# Reviewing a minibinder for a metal-sulfur cluster assembly factor

The target is a metal-sulfur cluster assembly factor from Gammaproteobacteria, possibly a single domain of the full protein.

Target sequence: MSAPDIGGRVRDALREVRDPCMTAAGLNLSIVDLGLLRAVRVDADRIEVDVTFTEPGCPFSHRLLDDLHRVLDGLPEAERTRLNIVWSPPWTPADMTATARGQFDAARQQLDPKTTRTIPVKEISR

The starting design is a 63-residue minibinder with three helices.

Starting sequence: SHVSLKEFKAMIKELKKAMKKKMPGNYGEEQEELFDEMIRMFEQGKGDPVVRHLLFLMNIVFN

Structure prediction before any mutation:
Amino acid sequence: MSAPDIGGRVRDALREVRDPCMTAAGLNLSIVDLGLLRAVRVDADRIEVDVTFTEPGCPFSHRLLDDLHRVLDGLPEAERTRLNIVWSPPWTPADMTATARGQFDAARQQLDPKTTRTIPVKEISR
Amino acid sequence: SHVSLKEFKAMIKELKKAMKKKMPGNYGEEQEELFDEMIRMFEQGKGDPVVRHLLFLMNIVFN
């Protein structure tokens, strides 16, 4: 199987992986649509998969890592696949695909017109 | 200066309420489980990271 075919298959497999950090906000999007998959680099000896997180220290990072390993370990090429966590550049919502960005913006617009919730200063810090 | 467990639970309750009302198709069993785990983490002494994450989620949902 050629390198472009392998890279495409790895990317397609990763579409089943969701980010529990964003899932808690109701955005049940794959890491591909969220823009967390930064690279799939294929050479003769290795497949390097670069993934980032939406924030450092998310308490659910272990779930995302477990799911990434589960999916990658299920590939025919698993033995030569390496998962790399990368932190630069930092993730922003602009990294999402156009489709995912549209869903994100639509959800926020619907919430904003009807109810705007902030933590009132006098309720939290006095 | 830190958020108490009572305050943390109240903030989660308000976020859940907003999500269920305004984005019901984006709220279900998986979100419930994740919030329950955050409360459990708070109770186990991991309050700082889960409060920080809750504030991140509120920013995503409300702003």

The site on the target combines a helical stretch from P20 to A25, a loop from T54 to P59 that leads into F60, and a neighbouring surface around F104 and R108. The binder meets it mainly with helices 2 and 3. All structures here are predicted, and every change in binding is a computed estimate, not a measurement.

Each mutant is compared with the template, the best design up to that point. Replacements are always in the binder.

## 1. K22→E, Q31→N and R52→I

This mutant underperforms badly in silico, and the model cannot place it reliably on the target. In the template, binder K22 on helix 1 touches target L111, binder Q31 on helix 2 hydrogen-bonds to the backbone of target T23, and binder R52 has no lasting partner. The shorter asparagine may miss that backbone bond, but no replacement can be singled out.

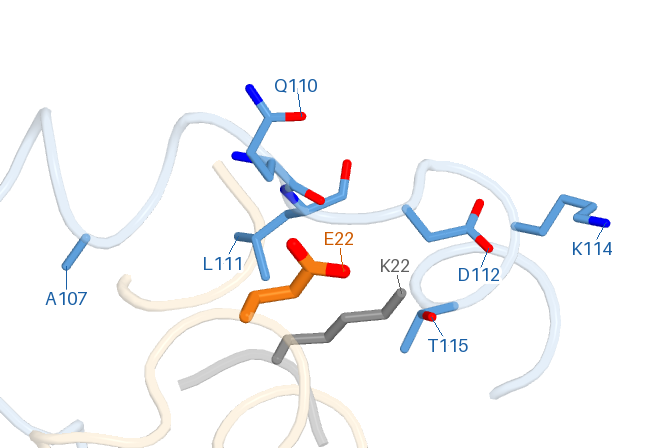
K22→E near target Q110, L111 and D112, with the old side chain gray, the new one orange and target residues blue. Only one of the repeated predictions is pictured each time, with dashes for its possible hydrogen bonds; the text follows the consensus of the predictions, so the two can differ.

## 2. M41→W

The modelled interface deteriorates. On helix 2, the methionine lies against target P59 and F60, whereas tryptophan reaches only the proline. A large, rigid ring probably fits this spot poorly.

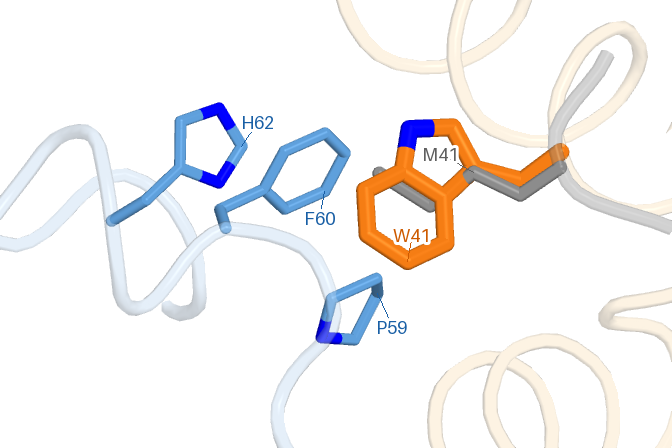
M41→W beside target P59, F60 and H62.

## 3. K17→L

Predicted affinity is essentially unchanged. Neither side chain at this helix 1 position makes a persistent contact, so the added hydrophobicity has no evident partner. The template stays.

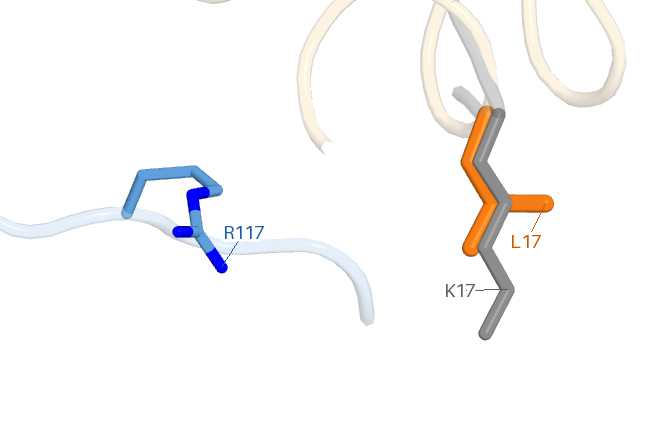
K17→L, shown with target R117.

## 4. Q31→H

This replacement is expected to reduce affinity sharply, and no dependable bound structure emerges. Glutamine bonds to the backbone of target T23 and touches target A24. Histidine can also donate a hydrogen bond, but its stiffer ring presumably cannot reproduce the reach and angle of the amide.

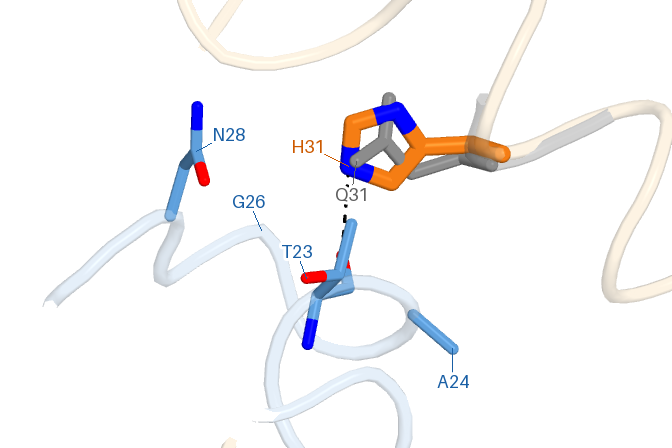
Q31→H beside target T23, A24 and G26.

## 5. L34→S, F35→M and L57→K

The modelled interface deteriorates severely, leaving the binding mode uncertain. In the template, binder L34 covers target T23, A24 and F60, binder F35 grazes target A24, and binder L57 on helix 3 rests on target A24 and A25. Putting a hydroxyl and a charge into this largely nonpolar patch is a plausible cause, though their effects are not separated.

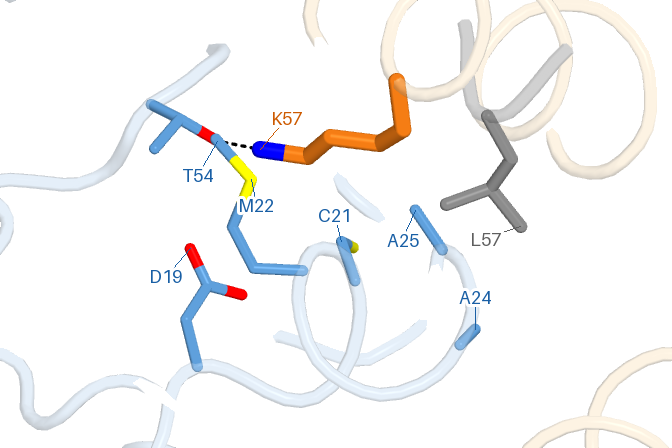
L57→K near target C21, M22, A24 and A25.

## 6. L57→A

The mutant underperforms in silico. Alanine keeps the contact with target A25 but no longer reaches target A24. Binder Q31 and V61 also lose touch with target A24 and A25, respectively, while binder L34 picks up target R63. The target's small alanines seem to need a larger side chain opposite them to fill the space.

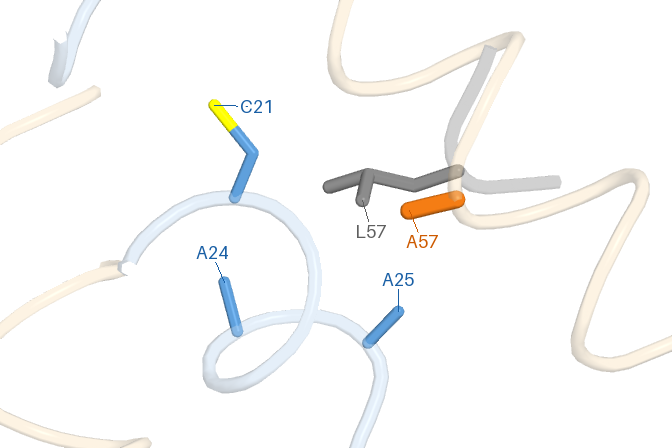
L57→A facing target C21, A24 and A25.

## 7. M19→Y, L34→M and N63→E

Together these are expected to reduce affinity, despite several new contacts. On helix 1, the tyrosine adds target A24 and hydrogen bonds to the backbone of target A25 and G26. Binder M34 trades target A24 for P20, and the terminal glutamate keeps its backbone bond to target R108 while reaching R117.

However, binder N26 loses its bond to target G26, and binder F56 leaves target M22. The new contacts may simply displace better ones.

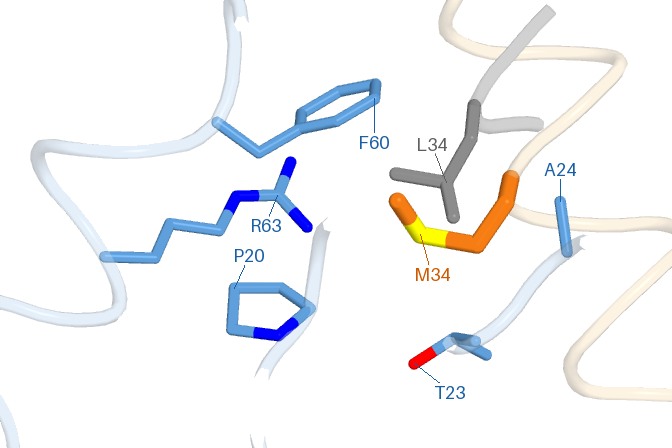
L34→M among target P20, T23, A24, F60 and R63.

## 8. F35→E, L55→F and F56→M

In silico, this combination underperforms by a wide margin and yields no trustworthy complex. Binder L55 has no regular contact in the template, but binder F56 on helix 3 lies against target M22, T54 and E55. Losing that ring could be costly, as could placing a charge at position 35, next to target A24.

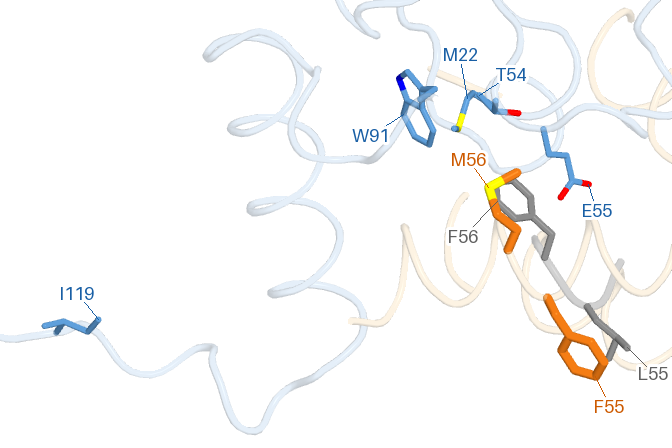
F56→M and L55→F, shown with target M22, T54, E55 and W91.

## 9. H53→F

The modelled interface improves greatly. On helix 3, histidine touches target C21, P59 and F60 and hydrogen-bonds to target E55. Phenylalanine gives up the bond but stays against all of them and adds target A24 and C58. Binder F56 also gains target W91, while binder Q31 loses target A24 and binder M41 loses target F60.

A nonpolar ring probably suits this cysteine- and proline-lined pocket because it fills more space and buries no polar nitrogen. The mutant becomes the template.

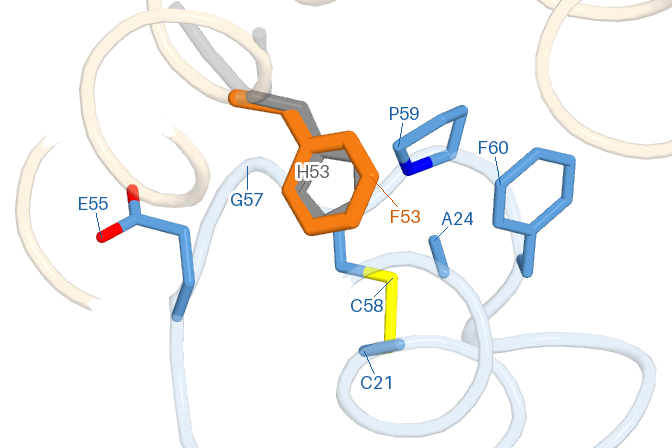
H53→F among target C21, E55, C58, P59 and F60.

## 10. F56→H

Here the replacement is expected to reduce affinity. Phenylalanine spans target M22, T54, E55 and W91, and histidine retains only E55. A new salt bridge from binder E37 to target R63 does not make up the difference. The smaller, polar ring appears a poor partner for methionine and tryptophan.

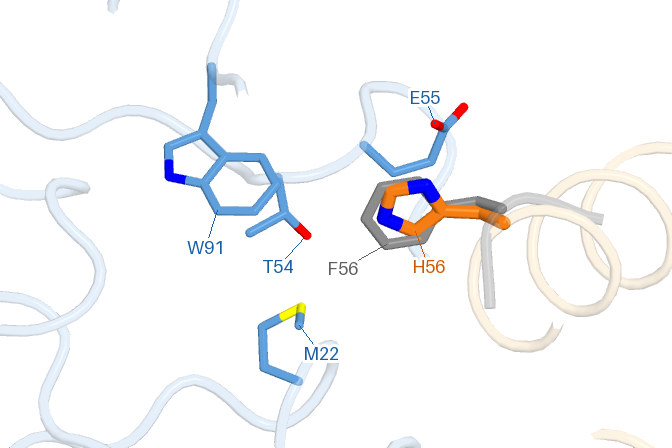
F56→H near target M22, T54, E55 and W91.

## 11. G25→H, I60→L and F62→M

This mutant outperforms the template in silico. On helix 3, binder I60 touches target W91 and F104, and leucine keeps F104 while exchanging W91 for target M22. Binder M62 gives up the phenylalanine's contacts with target L111, T116 and I119. Loop position 25 has no stable contact before or after.

Leucine may fit better and generally favors helices, but the contacts do not clearly explain the gain. All three replacements are carried forward.

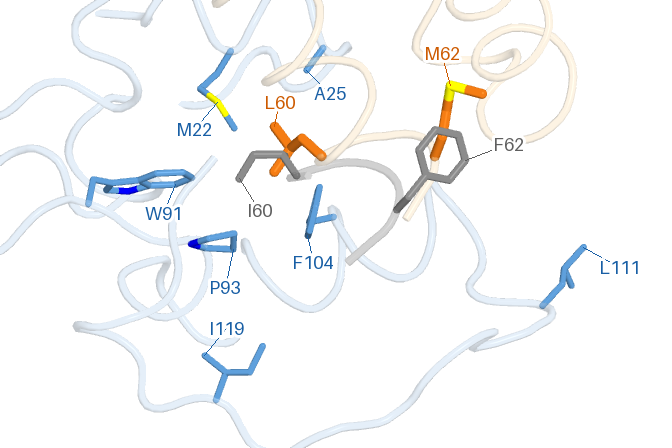
I60→L and F62→M, shown with target M22, W91, F104, L111 and I119.

## 12. M41→V

The modelled interface improves. Methionine in this template touches only target P59, and valine does the same. Binder V50 now meets that proline too, and binder F53 exchanges target A24 for G57. Binder K22 also comes close to the like-charged target R108.

Given the tryptophan result, a compact side chain may let the binder settle more closely on the target loop. This mutant is the new template.

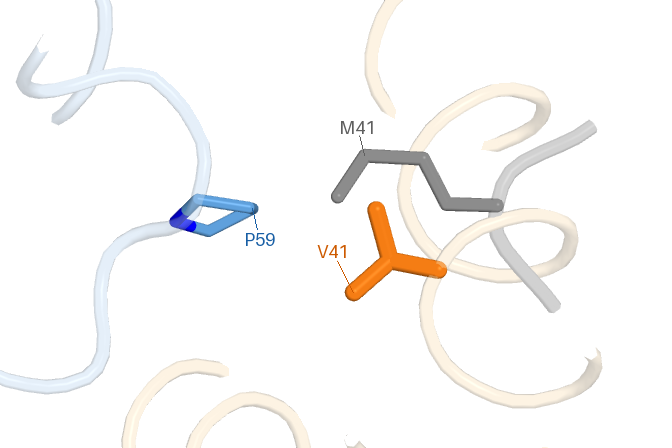
M41→V next to target P59.

## 13. F56→N

Asparagine is expected to reduce affinity steeply. It hydrogen-bonds to target E55 but abandons the ring's contacts with target M22, T54 and W91, and binder L57 loses target A25. As with histidine, polar contact seems an inadequate substitute for a broad nonpolar face.

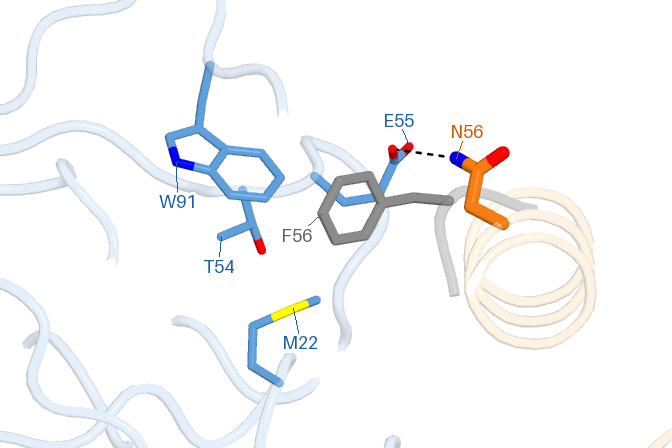
F56→N near target M22, T54, E55 and W91.

## 14. H25→K

The mutant performs about as well as the template in silico. By now, binder H25 lies against target Q110 and bonds to it through its own backbone. Lysine preserves both interactions, as might be expected when the bond needs no particular side chain. Histidine is retained.

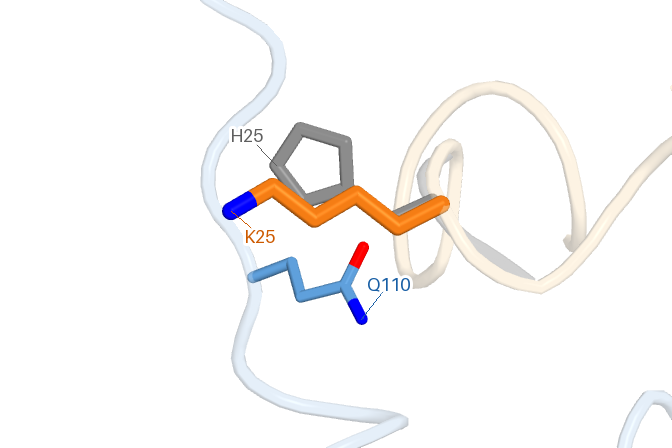
H25→K beside target Q110.

## 15. P49→N, F56→M and L57→V

The modelled interface deteriorates markedly. Binder N49 only brushes target G57, where proline sits firmly. Binder M56 keeps target M22 but loses T54, E55 and W91, and binder V57 keeps target A25 but loses A24. The thinner coverage along helix 3 echoes earlier results at positions 56 and 57, although the blame cannot be divided.

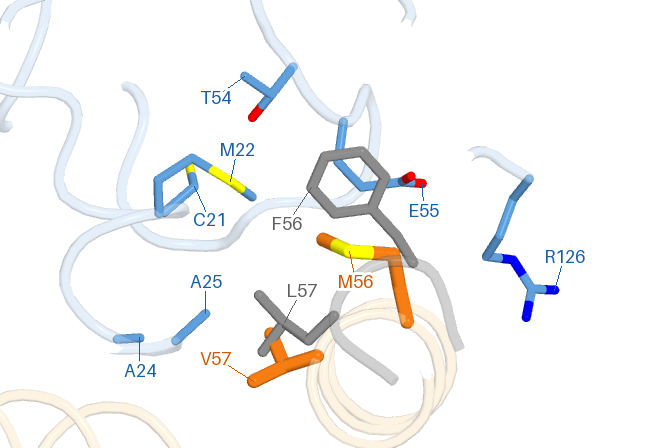
F56→M and L57→V near target M22, A24, A25, T54 and E55.

## 16. P24→G

This mutant underperforms heavily in silico. The proline, in the loop after helix 1, rests on target Q110, whereas glycine holds no contact. The binder shifts position: its M23 leaves target A107 and R108, and its K22 moves onto target A107 and L111. Proline's rigidity probably helps hold the loop in shape.

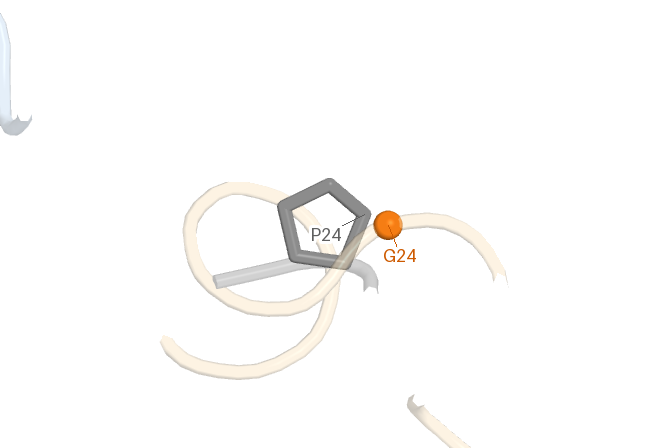
P24→G, with the old binder overlaid on the new pose.

## 17. Q31→S

Serine is expected to reduce affinity substantially. It still forms a hydrogen bond, but to the backbone of target A24 instead of T23. Contacts along helix 2 rearrange, with binder E30 moving from target T23 to A24 and binder E33 reaching target F60 and R63. Glutamine's length may be what keeps this helix in register.

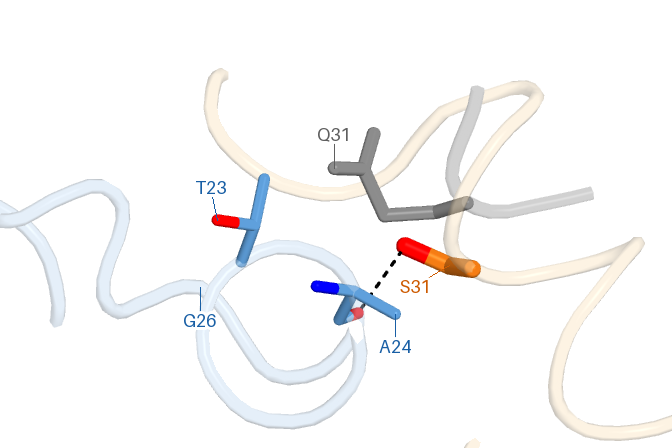
Q31→S beside target T23, A24 and G26.

## 18. P49→S

Predicted affinity holds roughly steady, and the template is kept. Serine makes only glancing contact with target G57, and binder K22 and M23 drift from target R108. This proline seems dispensable, which suggests that positions 56 and 57 matter more in mutant 15.

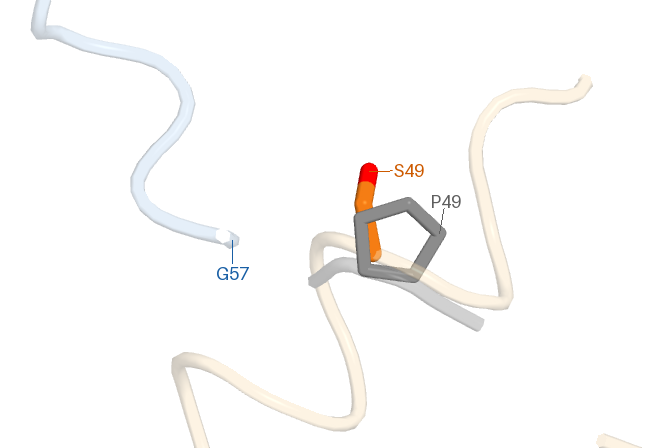
P49→S next to target G57.

## The resulting design

The best design is mutant 12, carrying G25→H, M41→V, H53→F, I60→L and F62→M. It far outperforms the starting design in silico, and its interface is predicted with confidence.

Final sequence: SHVSLKEFKAMIKELKKAMKKKMPHNYGEEQEELFDEMIRVFEQGKGDPVVRFLLFLMNLVMN

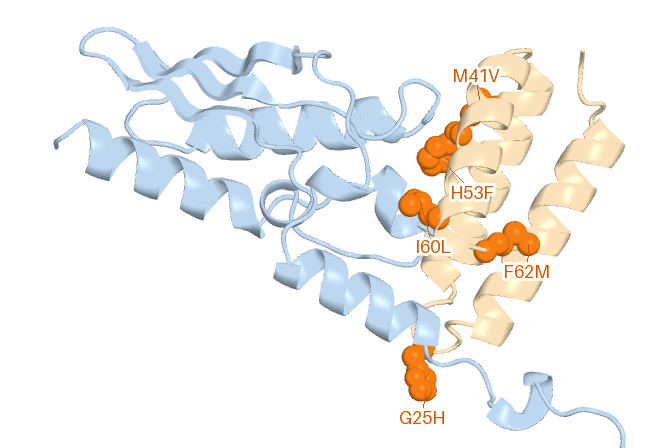
The final complex, with the target pale blue, the binder pale orange and the side chains that differ from the start as orange spheres.

## What the target wants

The predictions favor a nonpolar face on binder helix 3. Phenylalanine suits position 53, against target C21, C58, P59 and F60, and position 56, against target M22 and W91. Position 57 favors leucine over something smaller to cover target A24 and A25. Binder L60 extends this face to target F104, though its benefit is seen only in combination.

On helix 2, the model prefers a compact valine at position 41 beside target P59, and glutamine at position 31 for its bond to the backbone of target T23. Binder L34 bridges target T23, A24 and F60 but is never tested alone. In the preceding loop, proline is favored at position 24, next to target Q110. Binder positions 17, 25 and 49 tolerate the single replacements tried.

The predictions argue against bulk at position 41, polar side chains at 56, shortening or stiffening the side chain at 31, and glycine at 24. New hydrogen bonds and salt bridges do not appear to repay the loss of nonpolar contact at the centre of this site.